# Antibody Fv design against 50S ribosomal protein L7

Target, 50S ribosomal protein L7: MSEVDNQKLLALLGLARRAGKLALGFSAVEQLVRKPGRTMVIAASDMGAAQKSKVQRFENLAGLVDDALTGRQMAAAFGREKLVIAGVNDPGFVKGIKKLLDAPSGGA

Starting Fv, with heavy (H:) and light (L:) chains each numbered sequentially: VH: EVQLQESGAELMKPGASVKISCKATGYRFHVWYMEWIKQRPGHSLEWIGEILAVNGRAYYNEKVKGKVTFTADASSNTAYMQLSSLTSEDSAVYYCARGLGDYGYWGQGTTLTVSS VL: DIELTQSPATLSVTPGDSVSLSCRASQSVSTYLHWYQQKSHESPRLLIKYATTRMSGIPSRFSGSGSGTDFTLSINSVETEDFGVYFCQQDKNNRHTFGGGTKLDIK

A model of the two together, with the target as the first chain:
């Protein structure tokens, strides 16, 4: 994913947060994945092994994007000291994320 | 460019098992579901199920319970569908497709023929 | 499962005719309804997503309308390359289903 695509993803997650639709952190995301509907999860690319194991056990995902944003990028974007995971299950935002990431990767 | 390349046509005897592959290029394979769709001659498309490669979780149409098993290998960007205990009812073209809700990209199809 | 009923099963038309293909859902699918074209010996091709959004590269003679349970694919001035089978598909829930198809034949 290009840096332009990463900025567009962060902007979309920012919109989801302002709409009250974004779960931030493991506790909030774990609660969200237990609700009806599928959850899109954004996980930091530099997430530790123990945290990766927790994410691997999630069910009912719409998708899992684990290669787009670092923990530093996520934490900075949302005013946190540390943030390695975010989630959204709102159908509009889930579709928006899918559309953004549906674009072909840049050529080599 | 997104491409899904399926394995070649199969001619099988009843009772055998077969494994069909779908190799993906041009997108983040492990992030999205791979869908599997069956089309018998003269019939419509039938959703068989899907697999999410990052965690290996698969979901199946109840009509194929016990018939079909999905696996995925994220290191080779390849999804697999195994059909067991083949009968003539399994003769069809099998497609893989990328699952974003709509199916914008499809494999070329794998024709399976089951005959004695 | 949400059933999708397509009608008619077959349309026989002459190039230049305009046609409408119907897809009716057994319960509301909101706008989560997609249309595909399948030509002989080919994979399906996505034409319209979310009831009305035409995919890039699809001619403007194709259009989709509807929401809820009743959906229509319209082809204005059919061309010879349009003959084939058209399917609707829903993704309102995770148990995706397809309609039975409408075959568009040359008269």

All structures and binding effects described here are computed predictions, not measurements.

## CDR-H2 and CDR-H1 along target residues 56 to 67

H:V54 packs against target L64, so what does H:V54A do?

The mutant ranks better than the start and becomes the incumbent, the design on which further replacements are made. Alanine still touches L64, while H:H30 gains contact with target D67, and H:R57 with target Q56 and R57. The smaller side chain may let the neighboring residues settle closer.

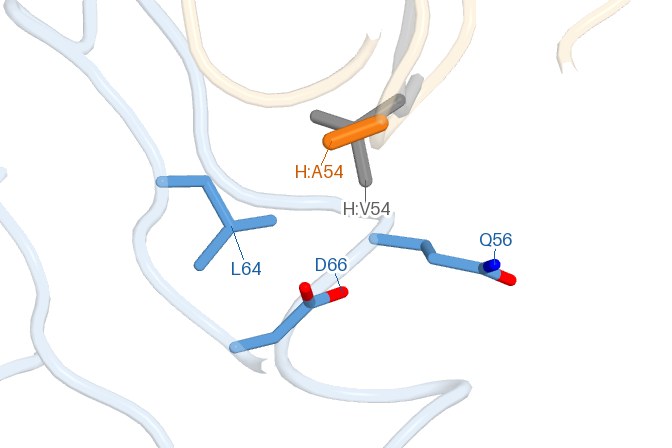
H:V54A is shown with the old side chain in gray, the new one in orange, and target Q56, L64 and D66 in blue. These views use one predicted model apiece and draw its polar contacts as dashes; the discussion ignores those that don't recur across predictions.

H:H30 hydrogen-bonds to target D66 and rests against D67. How does H:H30S fare?

It ranks far worse. Serine makes no lasting contact, and the backbone hydrogen bond from H:V31 to target L64 disappears, as does packing against target M40 and D102. Serine is probably too small to brace this loop against the target.

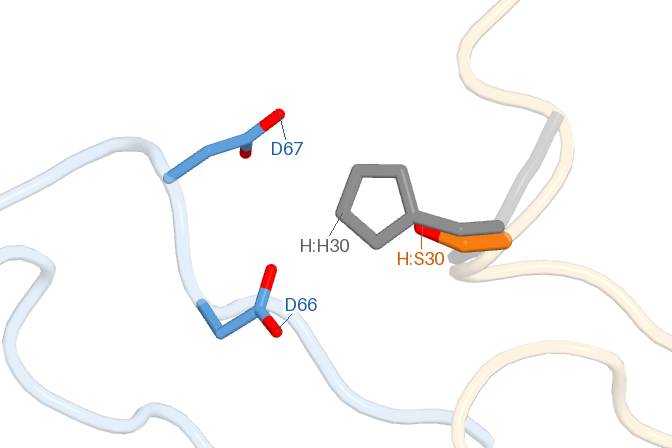
H:H30S is shown beside target D66 and D67.

H:R57 forms a salt bridge with target E59 and hydrogen-bonds to the backbone of target Q56 and R57. What follows from H:R57K?

This replacement is predicted to boost binding and is carried forward. Lysine keeps the salt bridge and the packing against target R57 and E59, but both hydrogen bonds go, along with that between H:V31 and target L64. A positive charge seems sufficient here, though the contacts do not explain the gain.

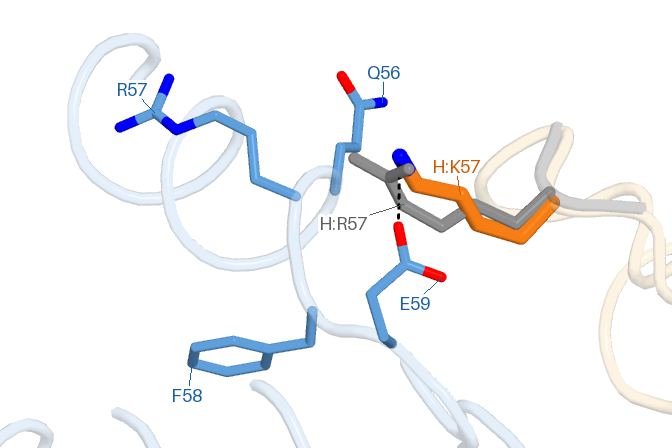
H:R57K is shown with target Q56, R57, F58 and E59.

What does H:R28L do, given that the arginine touches target M1 and pairs with the charge of D67?

By the model, the mutant is far less likely to bind. No reliable binding arrangement emerges, so its contacts cannot be read. Leucine cannot form the salt bridge, which is a plausible cause.

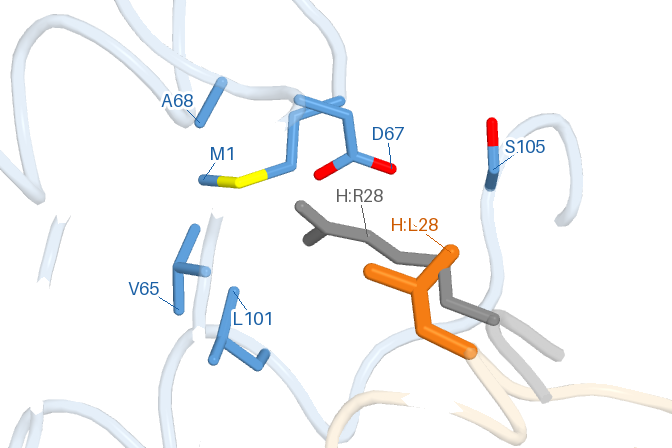
H:R28L is shown with nearby target residues, including M1, D67 and L101.

H:L52 lies against target G63. What is the effect of H:L52Q?

Predicted binding diminishes sharply, and the model cannot place the Fv with confidence. Glycine offers only backbone to lean on, and a flexible, polar glutamine may cover that surface less well than leucine.

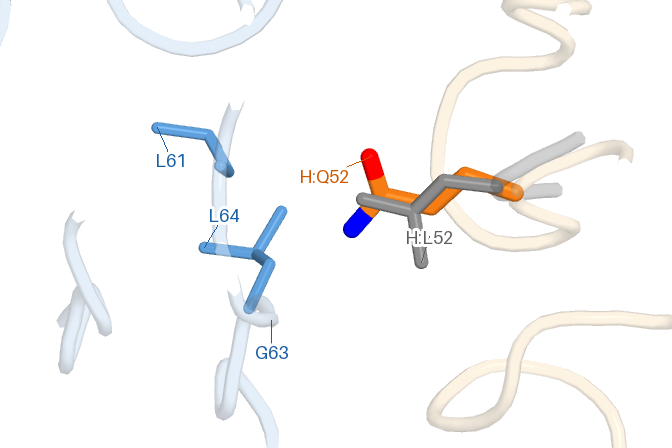
H:L52Q is shown with target L61, G63 and L64.

How does H:L52W fare at the same contact with target G63?

It also ranks far worse, again without a dependable complex. Tryptophan is hydrophobic but much bulkier, so the two mutants together suggest that both leucine's size and its nonpolar character matter.

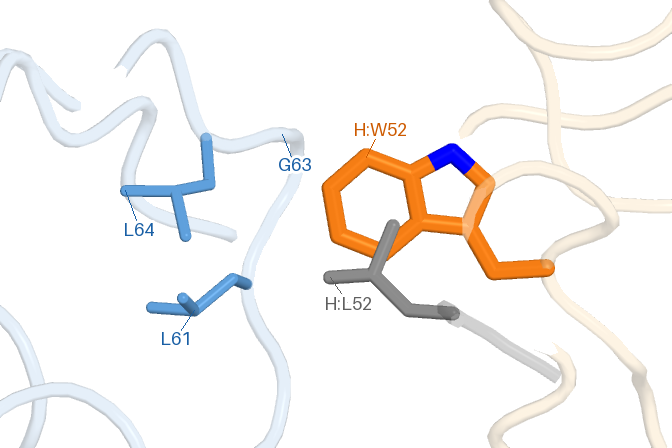
H:L52W is shown near target L61, G63 and L64.

## CDR-H3 and CDR-L3

H:R98 makes a salt bridge with target D102. What happens with H:R98K?

The mutant ranks worse than the incumbent. Lysine holds no stable contact, and H:L100 loses a backbone hydrogen bond to target K98. Unlike at heavy position 57, charge alone appears insufficient: engaging D102 may require arginine's longer reach and broad guanidinium group.

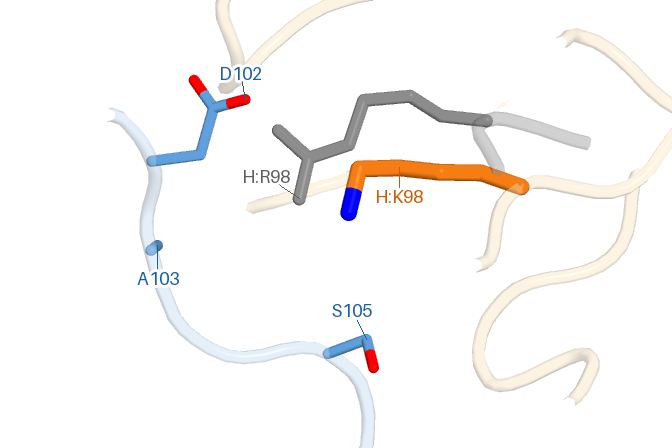
H:R98K is shown with target D102, A103 and S105.

L:N94 both touches target R38 and hydrogen-bonds to it. What does L:N94Y change?

Predicted binding is essentially unchanged, and the incumbent stays. Tyrosine lies against R38 without the hydrogen bond. Either that bond contributes little or the ring's packing makes up for it.

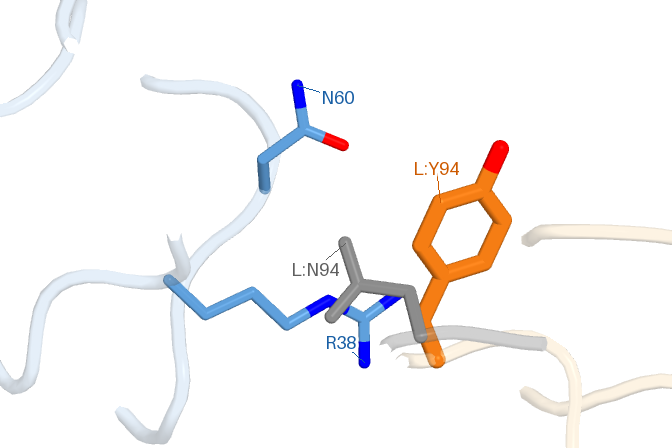
L:N94Y is shown beside target R38 and N60.

H:G101 only grazes target K98. How does H:G101K compare?

It is much less likely to bind, by the model. The lysine also scarcely meets K98, while H:W32 trades contact with target M40 for D102. A second positive charge near K98 may be unfavorable, or the loop may need glycine's flexibility.

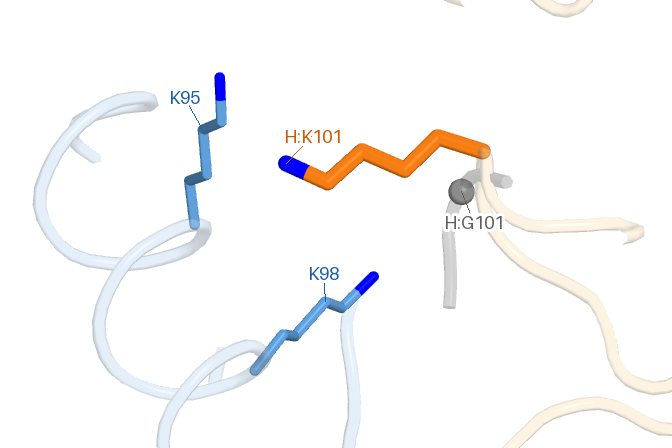
H:G101K is shown with target K95 and K98.

## CDR-H1 near target D67, and the base of CDR-H3

What happens when H:R28W replaces the arginine that contacts target M1 and forms a salt bridge with D67?

The mutant ranks far worse. Tryptophan rests against D67 but cannot pair with its charge. Contacts with target V65, M40 and K98 are lost, although L:Y32 and L:D91 newly engage target K95. As with leucine, the missing salt bridge is the likely problem.

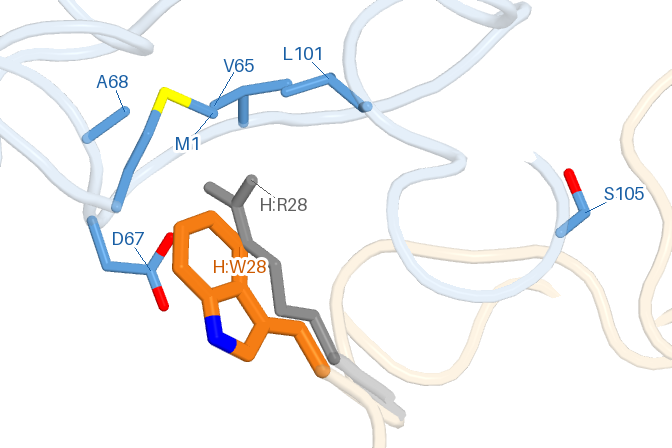
H:R28W is shown among target residues including M1, V65, D67 and L101.

H:H30 has been contacting target D66 through a hydrogen bond and D67 through packing. What does H:H30L bring?

The model finds this mutant more likely to bind, and it becomes the incumbent. The Fv shifts, with leucine packing against target L64 and forming a backbone-to-backbone hydrogen bond with it. H:V31, H:W32 and H:N55 gain target L101, D102 and L61, respectively, while packing against target M40, Q56 and R57 lapses. Leucine apparently supplies an alternative, hydrophobic anchor that serine could not.

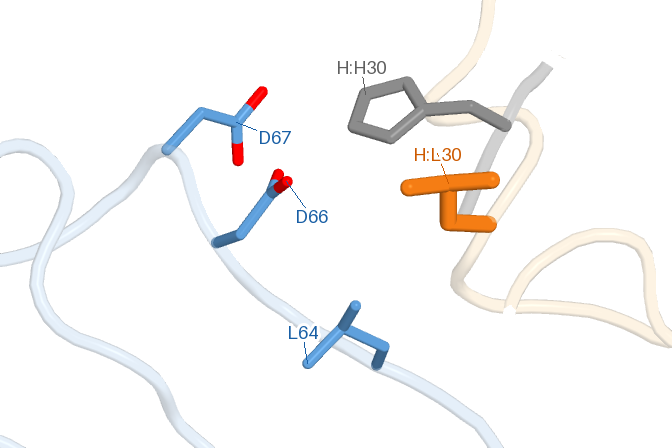
H:H30L is shown with target L64, D66 and D67.

H:Y103 has no persistent contact with the target. What is the result of H:Y103T?

It ranks better and is kept. Threonine makes no lasting contact either, but H:N55 now meets target Q56, L:Y50 meets target K95 and L:N94 meets target R38, while H:L100 stops packing against target K98. The effect is presumably indirect, perhaps through loop shape, and the contacts leave the cause open.

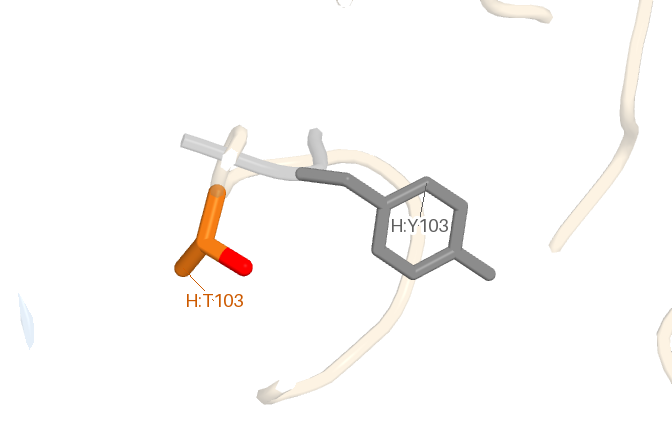
H:Y103T is shown with no target residue close enough to draw.

## CDR-H1 and CDR-H2 around target L64 and V65

H:V31 sits against target V65 and L101. How does H:V31W affect the design?

It is predicted to diminish binding greatly. Tryptophan keeps both contacts, reaches target V4 and D67, and hydrogen-bonds to D67 and, through its backbone, to L64. However, the Fv moves: H:R28 loses its packing against target D67 and L101, and H:L30 loses its backbone bond to target L64. The large ring seems to gain contacts at the expense of more valuable ones.

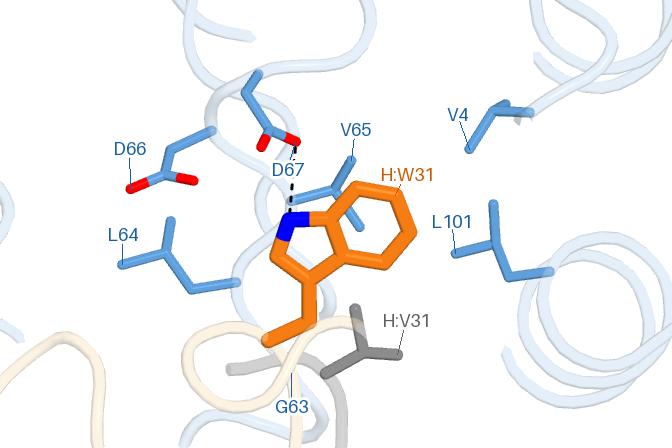
H:V31W is shown with target residues including V4, L64, V65, D67 and L101.

H:L30 holds target L64 through packing and a backbone hydrogen bond. What about H:L30M?

This mutant ranks far worse than the incumbent. Methionine merely brushes L64, and H:L52 and H:N55 lose target G63 and L61, respectively. Hydrophobicity alone appears insufficient, and leucine's branched shape probably fits better than a flexible, unbranched chain.

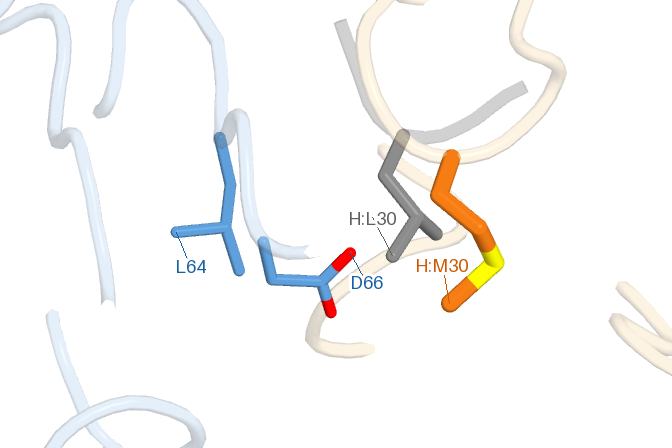
H:L30M is shown beside target L64 and D66.

H:A54 touches target L64. What does H:A54V do?

Restoring the starting valine makes the design far less likely to bind, by the model, and no trustworthy complex is found. Valine allowed a modelled interface in the starting design, so the intervening replacements may have left less room for its two extra methyl groups.

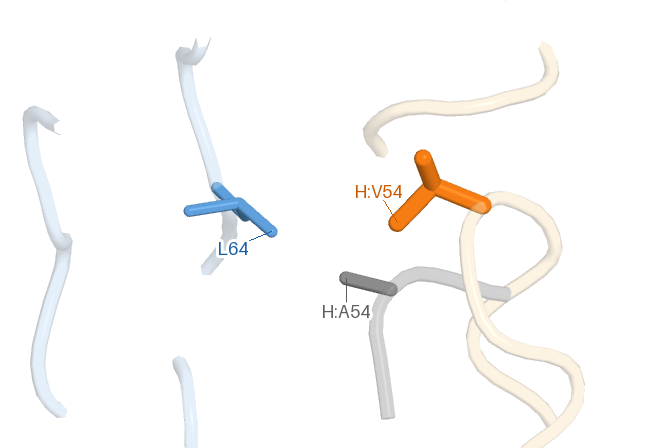
H:A54V is shown next to target L64.

## The whole interface

The best design is H:H30L + H:V54A + H:R57K + H:Y103T. It ranks far better than the start, and its interface is predicted with confidence.

Its sequence: VH: EVQLQESGAELMKPGASVKISCKATGYRFLVWYMEWIKQRPGHSLEWIGEILAANGKAYYNEKVKGKVTFTADASSNTAYMQLSSLTSEDSAVYYCARGLGDTGYWGQGTTLTVSS VL: DIELTQSPATLSVTPGDSVSLSCRASQSVSTYLHWYQQKSHESPRLLIKYATTRMSGIPSRFSGSGSGTDFTLSINSVETEDFGVYFCQQDKNNRHTFGGGTKLDIK

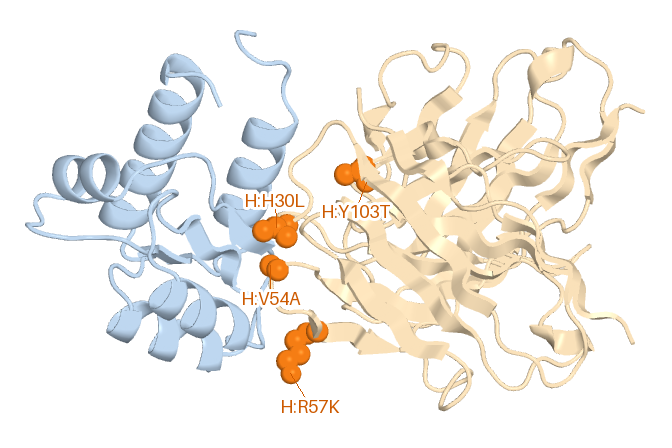
The final complex is shown with the target in pale blue, the binder in pale orange, and the side chains that differ from the start as orange spheres.

The predictions favor a closely fitted hydrophobic center: H:L30 and a small H:A54 against target L64, H:V31 against target V65 and L101, and H:L52 against target L61 and G63. Two aromatics, neither of them varied, extend it: H:W32 on target K98, L101 and D102, and H:Y33 on target R38 and A62.

Around this center, the predictions favor matched charges: arginines at heavy positions 28 and 98 for target D67 and D102, and lysine at heavy position 57 for target E59. H:E50, also unvaried, pairs with target R38, where light position 94 accepts either asparagine or tyrosine. Away from direct contact, threonine is preferred to tyrosine at heavy position 103.

By the model, the things to avoid on the heavy chain are replacing either salt-bridging arginine, adding bulk at 31, 52 or 54, and placing glutamine at 52, serine or methionine at 30, or lysine at 101. Side-chain shape appears to matter as much as chemical class, and extra contacts do not by themselves improve predicted binding.